# Minibinder mutations against a bacterial IclR family transcriptional regulator

The target is a bacterial IclR family transcriptional regulator.

Target sequence: MTISTNASSSIKRALRVMKALKGHSLNGISNGELAKALNESPANITRALNTLVDEGMAQRLDSGRYAPGMMLLQIAQSFANEMASTQARIAEMNQRVLAGSRN

Starting binder: SNALLAFFKRDKAAVVNSLERQVRRTERKIDELDGDEDEDEKERLENEIDDIKFEIEWKEVVYDFAYDIFKEQYAAAEAAAQ

All structures and binding effects described here are computed predictions, and none is a laboratory measurement.

## E57L

The E57L change is predicted to help binding. In the binder's second helix, Glu57 touches target Leu15 and forms a salt bridge with Lys19. Leucine gives up that bridge but lies against target Lys12, Leu15 and Arg16, while binder Trp58 also reaches Leu15. Lysine and arginine have long hydrocarbon stems, so this patch probably suits a nonpolar residue despite its charge. The variant becomes the incumbent, the design on which further mutations are made.

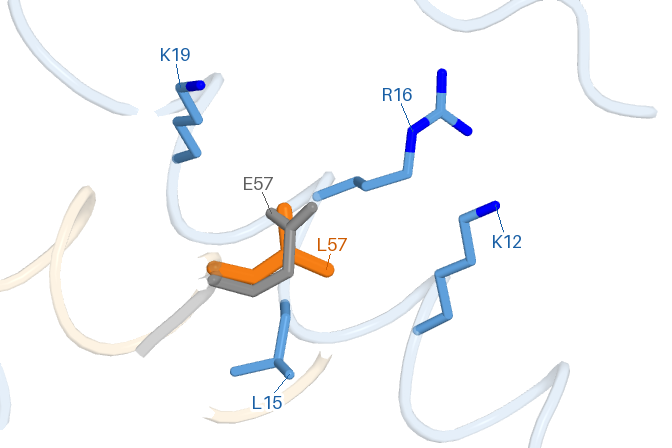
E57L beside target Lys12, Leu15, Arg16 and Lys19, with the old side chain gray, the new one orange and target residues blue. Each close-up shows one of several predicted models, with close polar atoms joined by dashes; some don't hold up in repeat predictions, and the text doesn't count them.

## F65T and A66F

With F65T and A66F in place, the binder is predicted to fall far short of the incumbent. Binder Phe65 sits among target Leu21, Lys22, Pro68, Leu72 and Leu73, and binder Ala66 meets target Ala80. The variant cannot be placed reliably, so its contacts are unknown. Threonine may underfill the first site or phenylalanine may crowd the second, but their effects cannot be separated. Neither is kept.

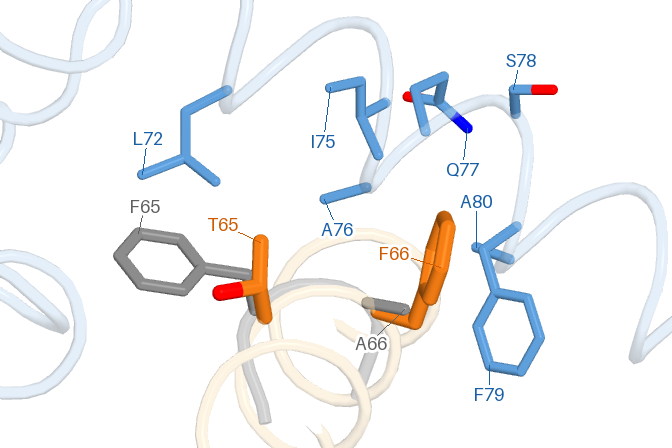
F65T and A66F laid onto the incumbent's pose, near target Leu72, Ala76, Phe79 and Ala80.

## Q82N

The modelled interaction between the target and the Q82N variant is essentially unaffected. Position 82 is the binder's last residue, where neither amide side chain makes a lasting target contact. The incumbent stays.

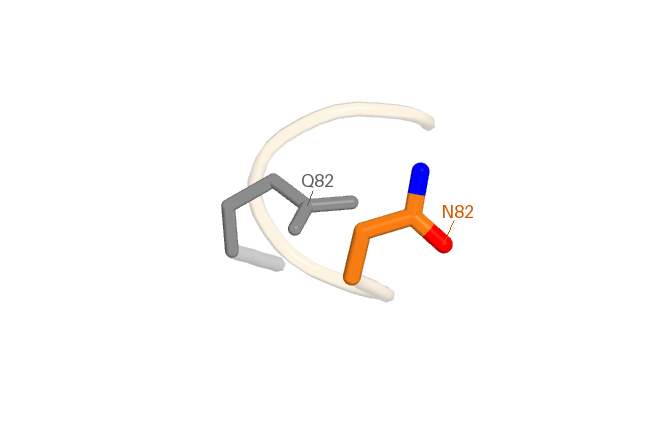
Q82N with the old binder laid onto the new pose and no target residue close enough to draw.

## F8V

The F8V change helps predicted binding. Phe8, in the binder's first helix, touches target Ala80 and Met83, whereas valine reaches only Met83. The second helix picks up contacts, though: binder Tyr63, Phe65 and Ile69 now meet target Met83, Ala76 and Ala80, respectively, while binder Gln73 loses its hydrogen bond to target Gln77. The smaller residue may let the neighboring helix settle more comfortably. F8V is carried forward.

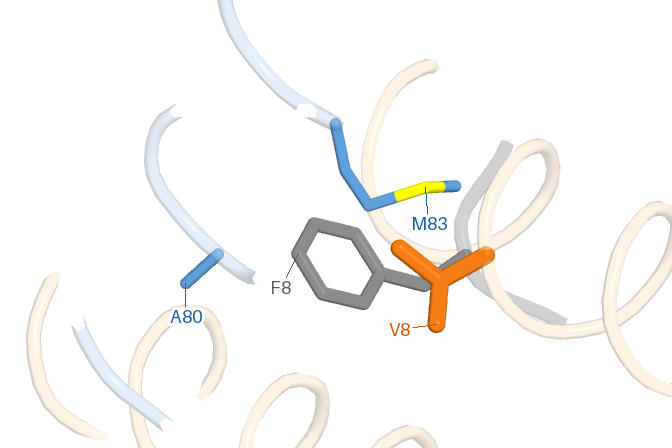
F8V beside target Ala80 and Met83.

## L57W

With L57W in place, the binder is expected to underperform the incumbent by a wide margin. Binder Leu57 fits against target Lys12, Leu15 and Arg16, but no dependable binding arrangement emerges with tryptophan. The indole is plausibly too bulky, which suggests that size matters here as well as hydrophobicity. Leu57 stays.

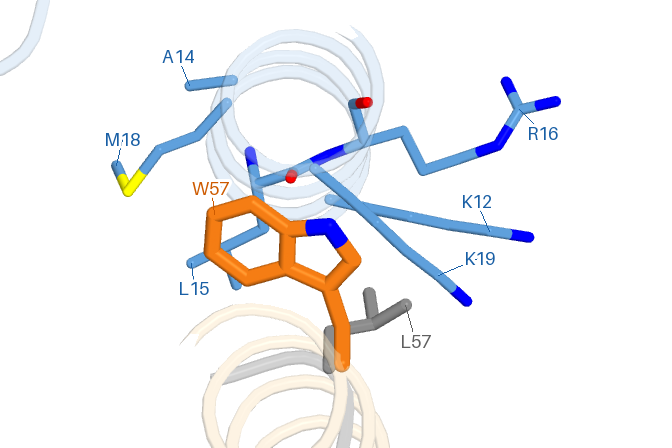
L57W laid onto the incumbent's pose, near target Lys12, Leu15, Arg16 and Lys19.

## L4V and F70K

The predicted interaction between the target and the L4V/F70K variant benefits. Binder Val4 touches target Ala84 and Gln87, just as leucine does. Binder Phe70 covers target Ala80, Met83 and Ala84, while lysine keeps Ala80 and hydrogen bonds to Asn81. That bond is a reasonable explanation, although neither mutation is tested alone. The three second-helix contacts gained with F8V disappear, so they seem dispensable. Both mutations join the incumbent.

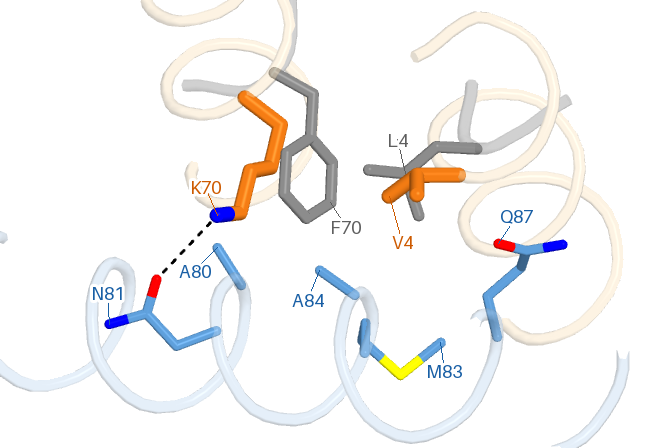
F70K and L4V with target Ala80, Asn81, Met83, Ala84 and Gln87.

## Y63S

The Y63S change is predicted to hurt binding. Binder Tyr63 rests against target Phe79, which serine hardly reaches. Binder Ala66 picks up Phe79 and binder Gln73 regains its hydrogen bond, but binder Trp58 loses target Leu15 and Met18. Removing the contact between the two rings probably loosens packing farther along the helix too. Tyr63 is retained.

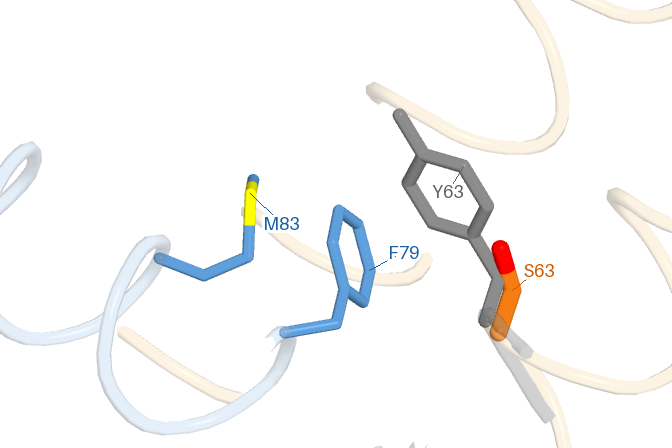
Y63S beside target Phe79 and Met83.

## F54D

With F54D in place, the binder roughly matches the incumbent in predicted binding. Binder Phe54 spreads over target Ser8, Ile11, Lys12 and Leu15. Aspartate keeps Leu15 and forms a salt bridge with Lys12. Binder Asp50 adds a backbone hydrogen bond to the same lysine, and binder Gln73 bonds to target Gln77. The polar gains seem to offset the lost packing, and the incumbent is unchanged.

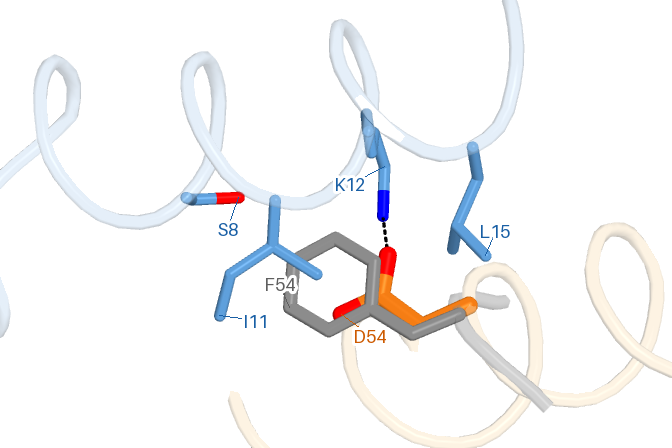
F54D with target Ser8, Ile11, Lys12 and Leu15.

## F7V, E43N and E46L

The computed interaction between the target and the F7V/E43N/E46L variant suffers badly. Binder Phe7 lies across target Met83, Thr86, Gln87 and Ile90, while valine only grazes Met83 and Gln87. Binder Trp58 also loses target Leu15. E43N removes a marginal contact with target Thr2, and binder position 46 has no stable partner either way.

It is tempting to blame the missing ring, but the other mutations also remove two negative charges and could affect the helix itself. The contacts cannot apportion the damage. All three are dropped.

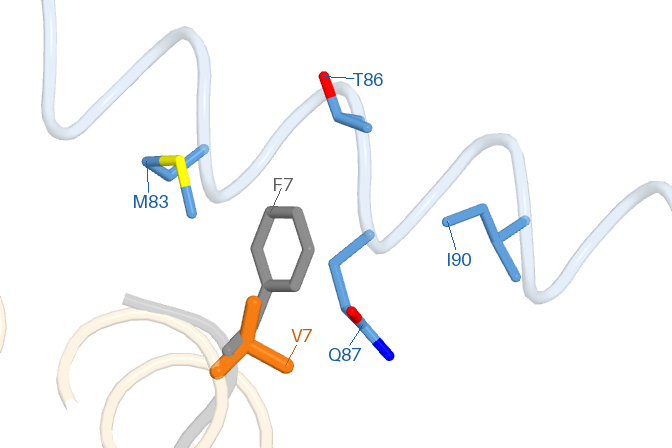
F7V facing target Met83, Thr86, Gln87 and Ile90.

## E46N, K53E and F54I

Together, E46N, K53E and F54I help modelled binding. Binder Lys53 has no regular partner, whereas Glu53 forms a salt bridge with target Lys12. Binder Asp50 also pairs with that lysine and meets target Ser8. Binder Ile54 keeps target Ser8, Ile11 and Lys12 but lets go of Leu15, and binder position 46 remains out of contact. Surrounding Lys12 with acidic groups is the likeliest benefit, though no mutation is isolated. All three enter the incumbent.

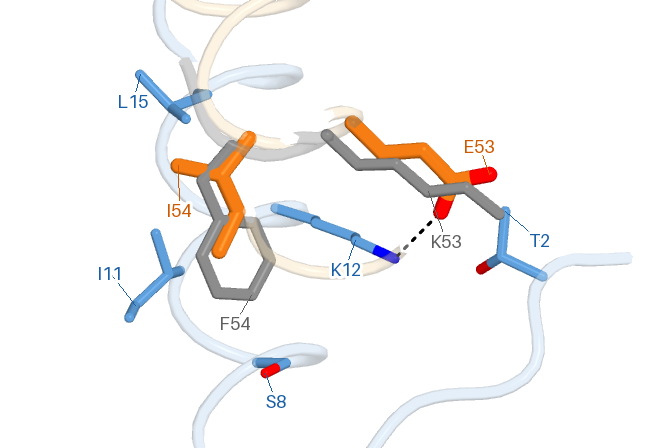
F54I and K53E near target Ser8, Ile11, Lys12 and Leu15.

## I69Y

With I69Y in place, the binder is expected to bind about as well as the incumbent. Binder Ile69 touches target Ala76 and Gln77, and tyrosine shifts to Gln77 and Ala80. This looks like an even trade along the target helix, so Ile69 stays.

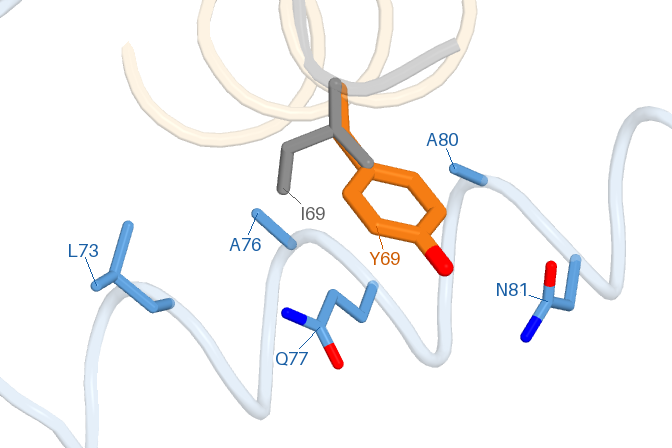
I69Y beside target Ala76, Gln77 and Ala80.

## V4F

The predicted interaction between the target and the V4F variant is little changed. Binder Val4 now touches only target Ala84, and phenylalanine adds Met83. Some second-helix packing is gained too, but binder Phe7 loses target Thr86 and Ile90, and binder Lys70 loses its bond to target Asn81. Gains and losses apparently cancel, and Val4 remains.

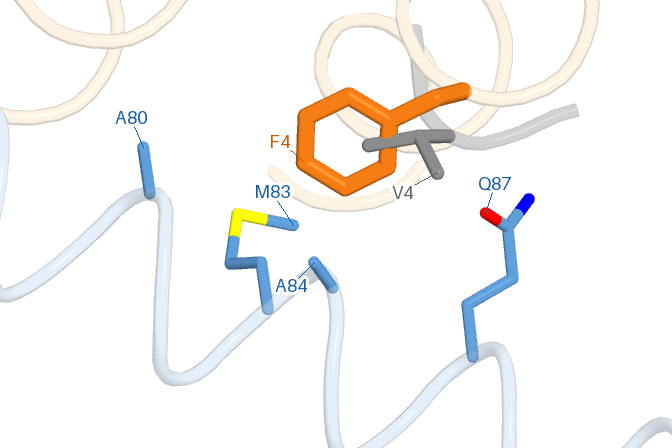
V4F with target Ala80, Met83, Ala84 and Gln87.

## F7S, E53K and Y63F

The combination of F7S, E53K and Y63F is predicted to hurt binding. Of the target residues under binder Phe7, serine keeps only Gln87. Binder Lys53 loses the salt bridge to target Lys12 and puts a like charge nearby, while binder Asp50 loses a hydrogen bond to target Ser8. Binder Phe63 still meets target Phe79, making the other two mutations the likelier causes. None is kept.

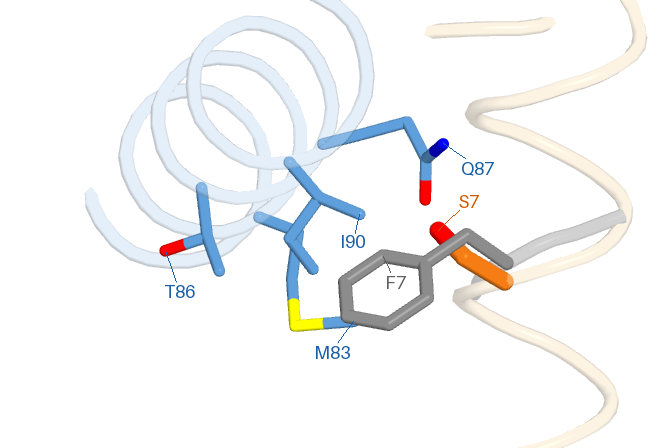
F7S near target Met83, Thr86, Gln87 and Ile90.

## N46E and A66S

With N46E and A66S in place, computed binding is about level with the incumbent's. Binder position 46 again has no persistent target contact. Binder Ser66 preserves alanine's contact with target Ala80 and adds a hydrogen bond to the backbone of Ala76, which may only repay the cost of removing the hydroxyl from water. The incumbent stands.

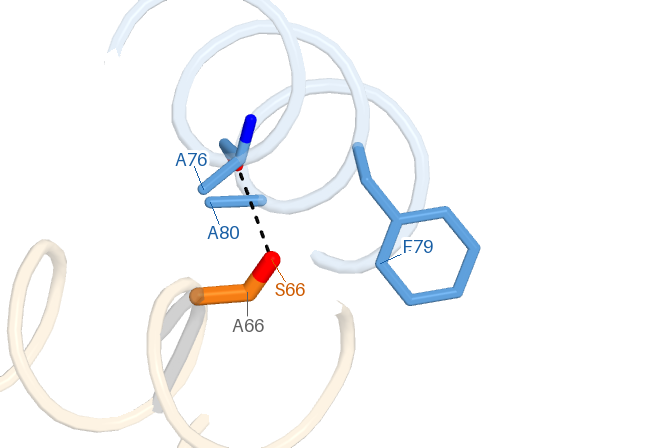
A66S beside target Ala76, Phe79 and Ala80.

## E60W, D68G and I69A

The modelled interaction between the target and the E60W/D68G/I69A variant suffers. Binder Trp60 still touches target Lys19 but cannot form glutamate's salt bridge. Binder Gly68 loses aspartate's packing and salt bridge with target Lys22. Binder Ala69 gives up target Ala76 and only brushes Gln77. Lost charge pairs, thinner packing and glycine's tendency to destabilize helices could all contribute. The mutations are discarded.

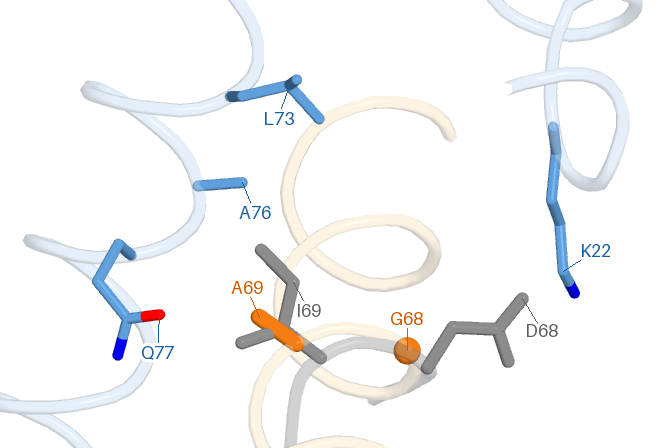
I69A and D68G with target Lys22, Leu73, Ala76 and Gln77.

## F7S, D64E and K70L

Taken together, F7S, D64E and K70L are about neutral for predicted binding. Binder Ser7 only skims target Met83 and Gln87, and binder Glu64 touches target Lys22 as aspartate does. Binder Leu70 keeps target Ala80 but loses the bond to Asn81. Elsewhere, binder Ala3 and Glu53 gain packing against target Gln87 and Lys12, respectively.

Either these changes compensate for losing Phe7, or the ring matters less than its broad contact suggests. The contacts do not settle which, and the incumbent is retained.

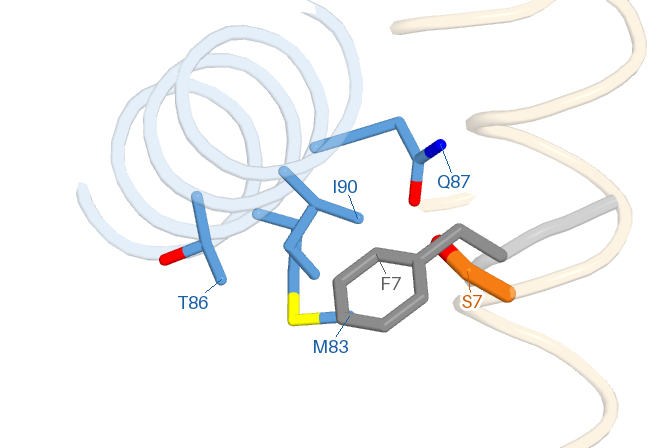
F7S opposite target Met83, Thr86, Gln87 and Ile90.

## The overall best design

The best design is the incumbent formed by adding E46N, K53E and F54I to E57L, F8V, L4V and F70K. It is predicted to bind far better than the starting binder, with a confidently modelled interface.

Final sequence: SNAVLAFVKRDKAAVVNSLERQVRRTERKIDELDGDEDEDEKERLNNEIDDIEIEILWKEVVYDFAYDIKKEQYAAAEAAAQ

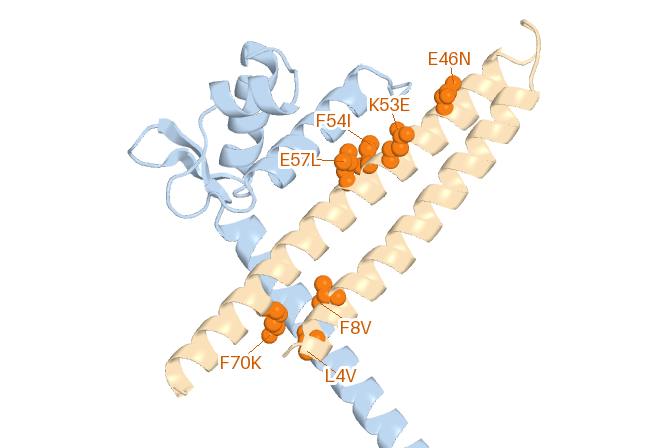
The whole final complex, with the target pale blue, the binder pale orange and side chains that differ from the start as orange spheres.

## What this target wants from a binder

The predictions favor a helix with a nonpolar face bordered by acidic residues. At binder position 57, leucine suits the patch around target Leu15 better than glutamate or tryptophan. A ring at binder position 63 is favored over serine against target Phe79. Binder Trp58, Val61, Val62 and Phe65 supply much of the remaining packing, though none is mutated alone. Along the border, binder Asp50 and Glu53 pair with target Lys12, binder Glu60 with target Lys19, and binder Asp68 with target Lys22.

Near target Met83, the predictions prefer valine to phenylalanine at binder position 8. Binder Phe7 and Lys70 make plausible contributions, yet one combination replaces both at no clear cost. Binder positions 4, 54 and 69 accept quite different side chains, and position 66 takes alanine or serine.

The predictions argue against oversized residues at binder position 57, removing the ring at 63, and shrinking 65 while enlarging 66. They also disfavor stripping the acids at 60 and 68 while trimming 69, and both variants that shrink Phe7 while removing acidic residues fare poorly.